Researcher: The target is a DUF2171 domain-containing protein from a Deltaproteobacteria bacterium.

Target sequence: MDNQDRPAPPAASAPADQFYRGRIVRLSSGRQSGVVQSYSTGREIPFAFAHVVVLGDKRRFDDLHIATEVAYDVSWTSSGLRISVMKILN

Starting minibinder: MLSVRLERVPSDRPNRYQFEVRDERGRLLAFGNIIFVRDGDKVIAIFEFEFEKRGRRLEVIIKMRLSAKKPLLSREEAIREVRRLAEELLR

In silico complex, binder last:
């Protein structure tokens, strides 16, 4: 069986960029923070914008509005679940 | 010399490693993730580090640009990069 010596995945499949989708339901400009609601689960996931890696053309906190759609990923941290990566979709 | 243990996370997100950094006595000094994402025609490796320094918990996020010809780090390369970055952060 070859699974213990399996080679690295091919480069074409390496960045499997499967993002969750959601929308902005709260924003605080003073704290530059907010909450994304997941389309798939309805869960509300907080973020502090300074701690999010933002991708794409729109990258500023001021590009976010209530109902703005985002693609995102999350990380479990010692203080809980948070948005780690975001792409602002419109 | 710091020891790095790195694993693929079995999840619906295949572009992720989880890591632990330990000293020679086996004490955990840092842990975190490497996340690979596409940003336009580039791939970015995002290193998320959590560690304690002088009794304070710190989080550091480091971005590394990868070329289109090399959109991932091999396991060995990822271990070396995590070790290098941890040595700088823990000084």
């Amino acid at each position: 069986m070859d699974n213990q010596d399996r080679p690295a995945p091919p480069a074409a499949s390496a960045p499997a960029d499967q993002f969750y989708r959601g929308r902005i339901v709260r924003l605080s400009s003073g704290r530059q923070s907010g909450v994304v609601q997941s389309y798939s689960t309805g869960r509300e996931i907080p973020f502090a914008f300074a701690h999010v890696v933002v991708l794409g053309d729109k990258r500023r906190f001021d590009d976010l509005h209530i109902a703005t759609e985002v693609a995102y990923d999350v990380s479990w941290t010692s203080s809980g679940l948070r948005i780690s990566v975001m792409k602002i979709l419109n | 010399m710091l020891s790095v243990r790195l694993e693929r996370v079995p999840s619906d997100r295949p572009n992720r490693y989880q890591f632990e950094v330990r000293d020679e006595r086996g004490r955990l000094l840092a842990f975190g993730n490497i996340i690979f994402v596409r940003d336009g025609d580039k791939v970015i490796a995002i290193f998320e580090f959590e560690f304690e320094k002088r009794g304070r918990r710190l989080e550091v996020i480091i971005k590394m640009r990868l070329s289109a010809k090399k959109p991932l780090l091999s396991r060995e390369e990822a271990i070396r990069e995590v070790r290098r970055l941890a040595e700088e952060l823990l000084r």

Modeller: All structures and changes in binding here are computed, not measured.

Researcher: What does L72->D do in a binder loop?

Modeller: It underperforms in silico. Leucine grazes target A14, whereas aspartate rests against target A12. Binder P71 leaves target P15, and binder N15 loses its hydrogen bond to the target's A14 backbone. A charge may suit this nonpolar stretch poorly.

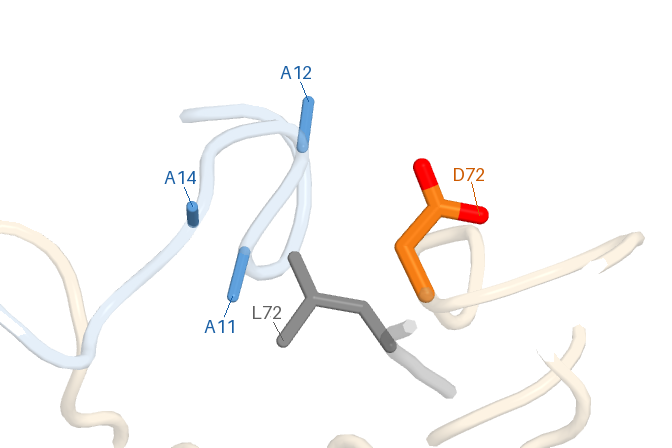
L72->D near target A11, A12 and A14, with the old side chain gray, the new one orange and target residues blue. Dashes in these pictures mark polar contacts in a single prediction; only those that persist from model to model count as bonds in the text.

Researcher: And E50->G, on the binder's fourth strand?

Modeller: That design is far inferior by the score. Glutamate lies against target T77 and hydrogen-bonds to the side chain and backbone of S78. Glycine keeps none of this, and the pose shifts, suggesting that E50 anchors the binder.

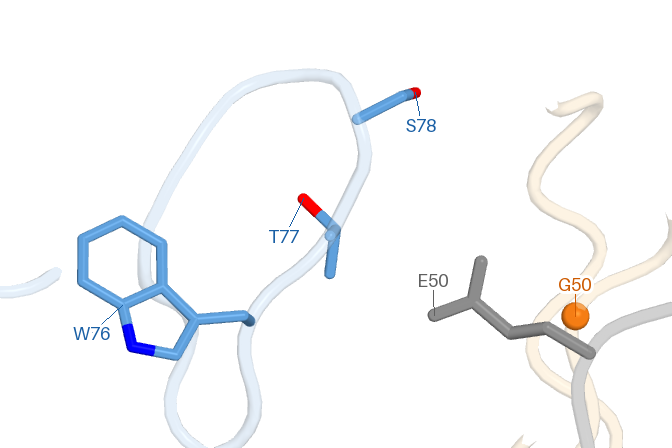
E50->G beside target W76, T77 and S78.

Researcher: What about L72->T?

Modeller: It underperforms the parent in silico. Threonine makes no lasting target contact, and binder N15 again loses its hydrogen bond. Both replacements are smaller and more polar than leucine, so its greasy bulk may help position the loop.

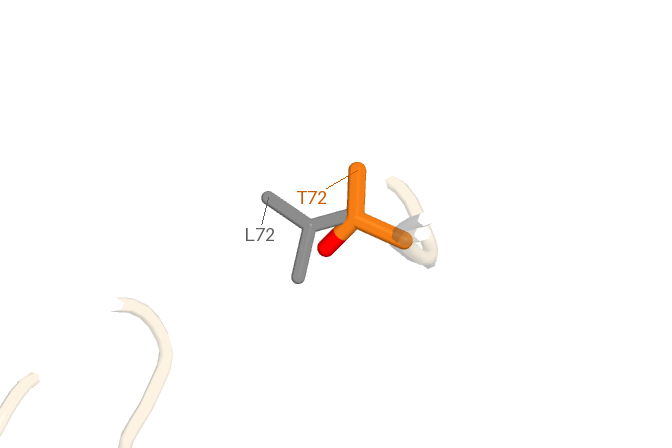
L72->T, with the old binder laid onto the new pose and no target residue close enough to draw.

Researcher: Suppose the fourth strand takes E48->K.

Modeller: By the score, it is much inferior. Glutamate hydrogen-bonds to target S75, but with lysine no reliable binding arrangement emerges. Repulsion from nearby target R82 is a plausible cause.

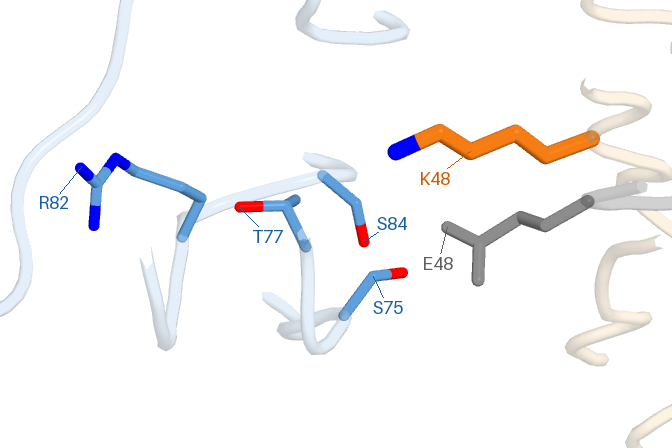
E48->K with target S75, T77, R82 and S84.

Researcher: How does the loop swap R13->A fare?

Modeller: It underperforms heavily in silico. Arginine lies along target Q18, F19 and Y20, while alanine reaches only Y20 and D73. Binder D39 also loses its hydrogen bond to the target's G56 backbone. This parent seems to depend on the long side chain.

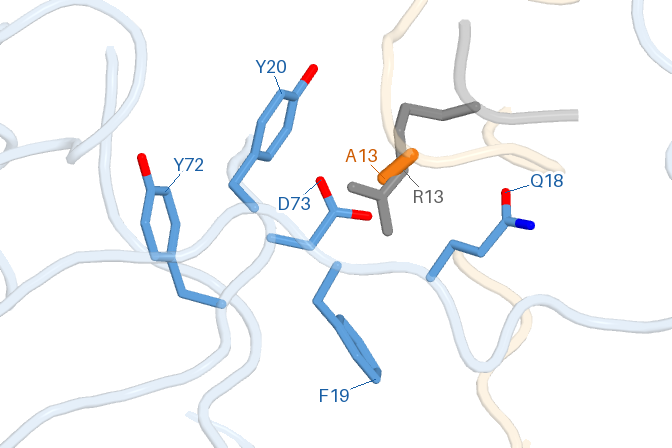
R13->A with target Q18, F19, Y20, Y72 and D73.

Researcher: What happens with D39->Q, on the third strand?

Modeller: The design is inferior by the score. Aspartate sits against target L55, hydrogen-bonds to the G56 backbone and forms a salt bridge with R59. Longer and uncharged, glutamine merely brushes L55 and R59, which probably explains the drop.

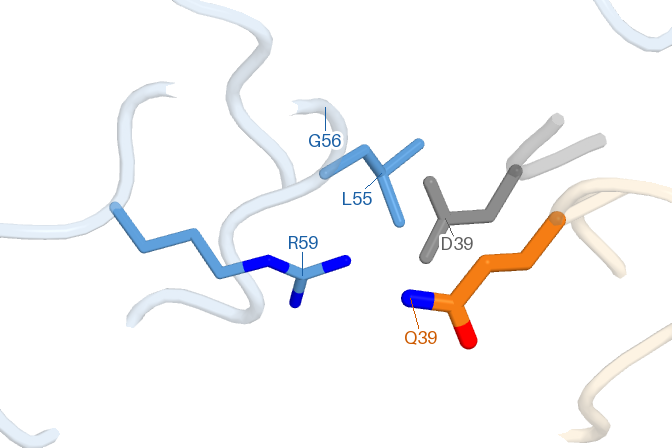
D39->Q facing target L55, G56 and R59.

Researcher: And E59->F, on the fifth strand?

Modeller: It outperforms the parent in silico and becomes the new parent. A salt bridge with target R82 gives way to a ring lying against T77 and R82. Exposed salt bridges compete with water, so covering this surface may be worth more.

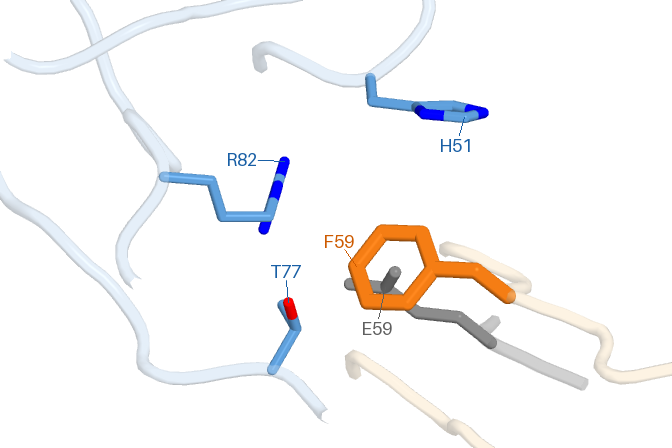
E59->F among target H51, T77 and R82.

Researcher: What does P14->N do in the loop beside binder R13?

Modeller: It is superior by the score, and is carried forward alongside F59. Proline rests on target F19 and D73. Asparagine keeps the F19 contact and hydrogen-bonds to D73 and the D17 backbone, probably benefiting from donor groups that proline lacks. Binder R13 also trades a salt bridge with target D73 for contact with Q18 and F19, including a hydrogen bond to the F19 backbone.

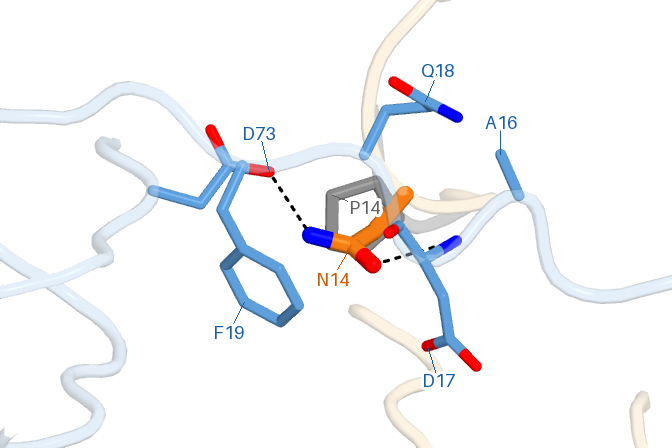
P14->N with target A16, D17, Q18, F19 and D73.

Researcher: What about R13->A on this parent?

Modeller: Now it is about level in silico. Of arginine's contacts with target Q18, F19, Y20 and D73, alanine retains only Y20. However, binder D12 settles against Y20, and the backbone of binder N14 hydrogen-bonds to target Q18 and D73, though N14's bond to D17 goes. The altered loop may compensate in a way the earlier one cannot. The parent keeps R13.

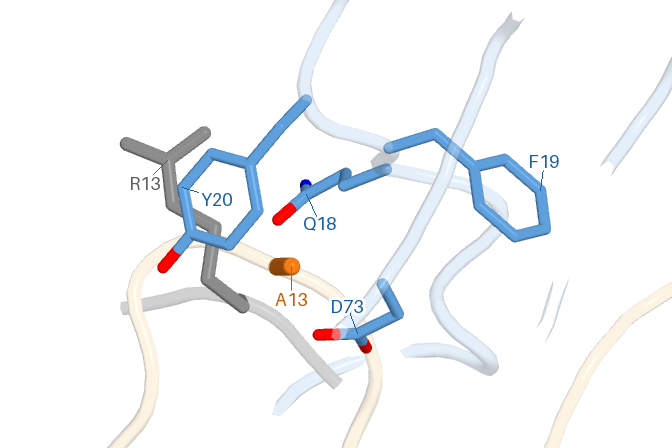
R13->A beside target Q18, F19, Y20 and D73.

Researcher: And F59->H?

Modeller: The score barely separates them, so F59 stays. In this parent phenylalanine lies against target H51 and R82, while histidine touches only H51. A flat ring may matter more than the R82 contact itself.

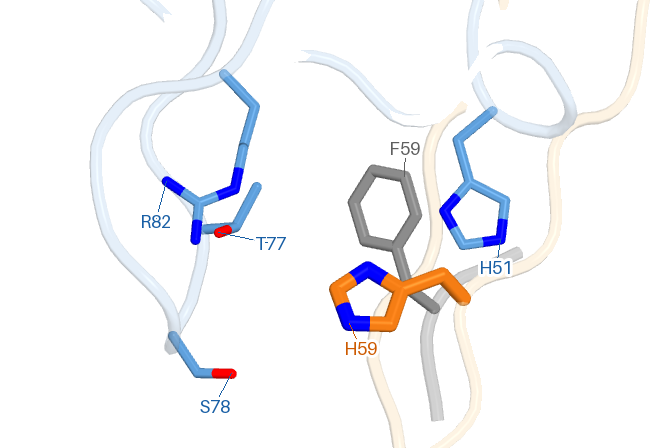
F59->H with target H51, T77, S78 and R82.

Researcher: How about D39->M?

Modeller: It underperforms by a wide margin in silico, and its placement on the target is uncertain. Methionine cannot reproduce aspartate's salt bridge with target R59 or readily replace its hydrogen bond to G56. Together with glutamine, this suggests a need for a short, acidic side chain.

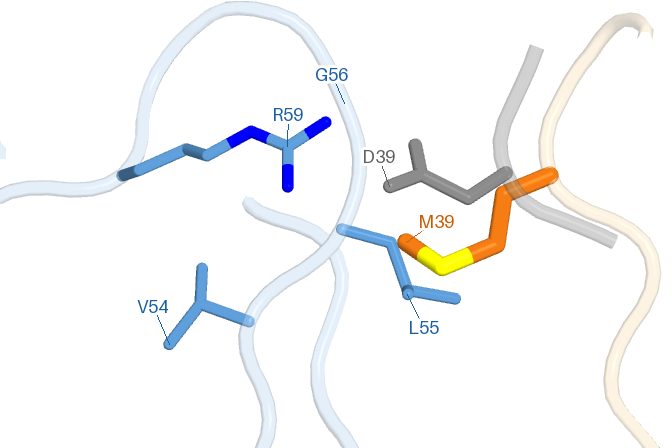
D39->M laid onto the parent's pose, near target V54, L55, G56 and R59.

Researcher: What comes of I46->M, on the fourth strand?

Modeller: That swap is far inferior by the score. Isoleucine nestles against target V53 and V85; methionine keeps V53 but exchanges V85 for S84. Binder R13, N14 and D39 also lose hydrogen bonds to the target backbone. Branched isoleucine probably fits the valines more snugly and favors the strand conformation.

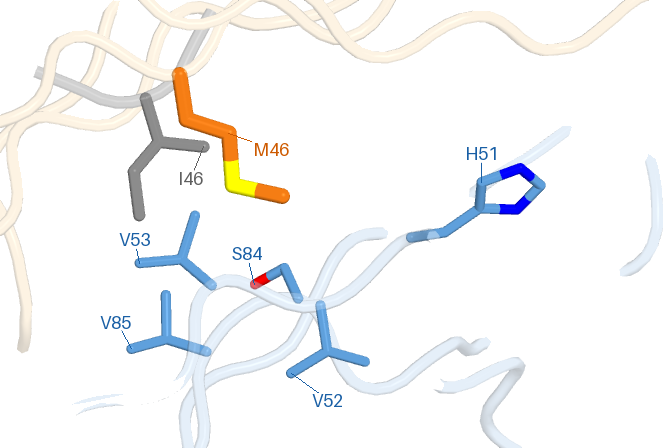
I46->M with target H51, V52, V53, S84 and V85.

Researcher: And E50->M?

Modeller: In silico, it underperforms severely. Methionine touches target T77 but gives up glutamate's hydrogen bonds to S78. Since glycine also fares badly, the polar tip appears to matter, and length alone is no substitute.

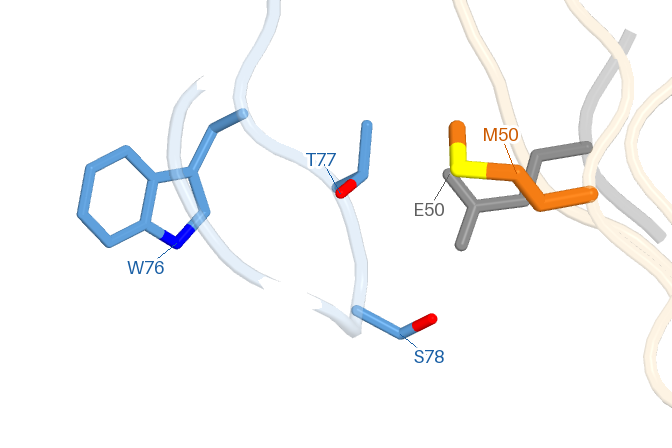
E50->M next to target W76, T77 and S78.

Researcher: What does E48->S do?

Modeller: It roughly ties by the score, and E48 is retained. Here glutamate hydrogen-bonds to target S75 and S84 and pairs with R82. Serine keeps only the S75 bond, while binder F31 gains contact with target T77 and S78. A negative charge thus seems optional, although lysine's positive charge is poorly tolerated in the starting design.

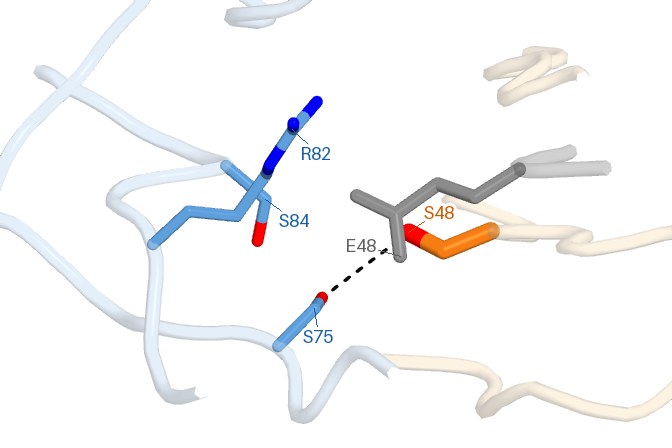
E48->S facing target S75, R82 and S84.

Researcher: What about N15->Y, in the loop?

Modeller: It performs much like the parent in silico and is not adopted. Asparagine's hydrogen bond to the target's A14 backbone gives way to a glancing contact with P15. Binder P71 and L72 gain contact with target A14 and P15 respectively, perhaps offsetting the loss.

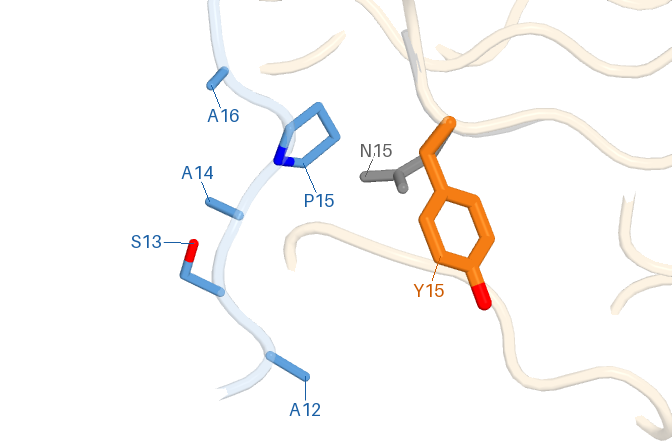
N15->Y along target A12, S13, A14, P15 and A16.

Researcher: And R8->M, on the first strand?

Modeller: The design is inferior by the score. Arginine only skims target A12, and methionine has no persistent contact, which explains little. The effect may be indirect, since binder R13 loses its hydrogen bond to target F19 and binder I46 leaves target V85.

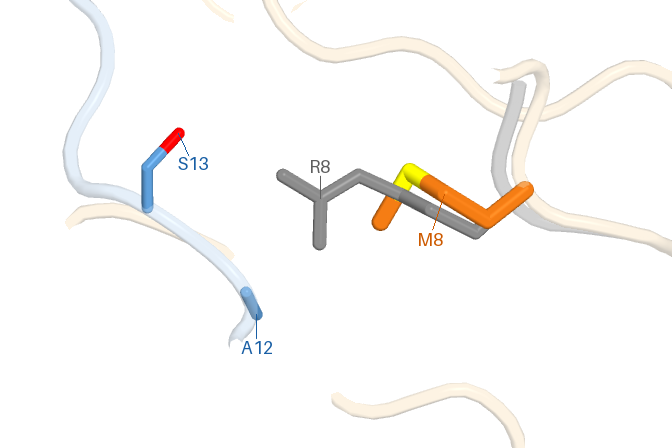
R8->M near target A12 and S13.

Researcher: How does R57->K fare, on the fifth strand?

Modeller: It is essentially unchanged in silico, so R57 remains. Arginine just reaches target S78, and lysine makes no regular contact. Preserving the charge at this peripheral position seems to cost little.

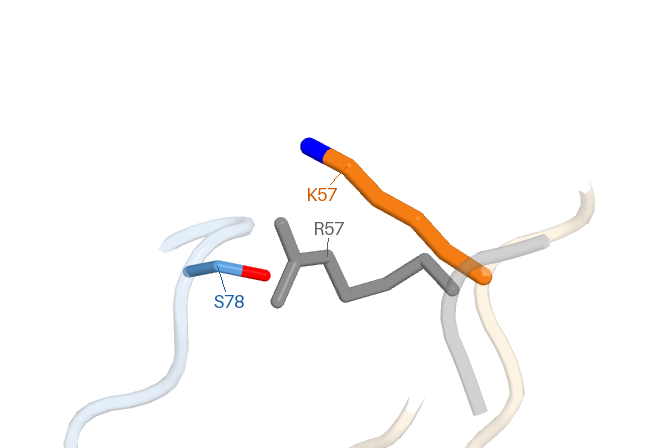
R57->K near target S78.

Researcher: Which design is best overall?

Modeller: The one carrying E59->F and P14->N. It far outperforms the starting design in silico, and its interface is predicted with confidence.

Final sequence: MLSVRLERVPSDRNNRYQFEVRDERGRLLAFGNIIFVRDGDKVIAIFEFEFEKRGRRLFVIIKMRLSAKKPLLSREEAIREVRRLAEELLR

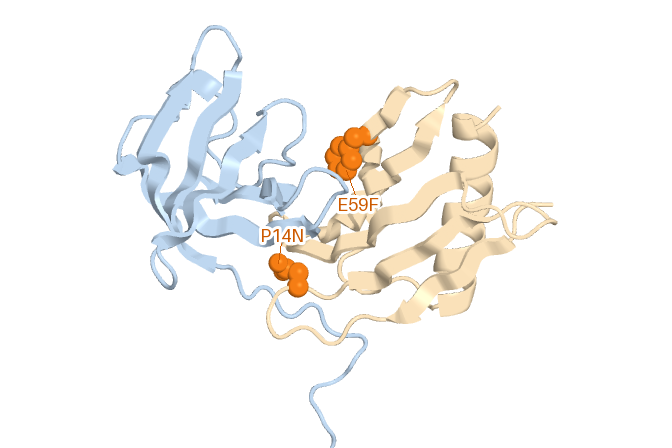
The final complex, with the target pale blue, the binder pale orange and side chains that differ from the start as orange spheres.

Researcher: What does this target want from a binder?

Modeller: The predictions favor a branched hydrophobic core contact with polar anchors around it. Binder I46 fits target V53 and V85, a short acid at binder 39 meets target G56 and R59, and glutamate at binder 50 hydrogen-bonds to target S78. They also favor a ring at binder 59, near target H51 and R82, and asparagine at binder 14, bonding to target D17 and D73. Binder R16, V37, I61 and K63 contact the target too, but no swap tests them.

Binder 48 accepts glutamate or serine facing target S75, positions 15 and 57 tolerate the swaps tried, and R13 appears dispensable only in the later parent. The predictions argue against lysine at binder 48, methionine at 8 or 46, small polar residues at 72, and removing the acids at 39 and 50.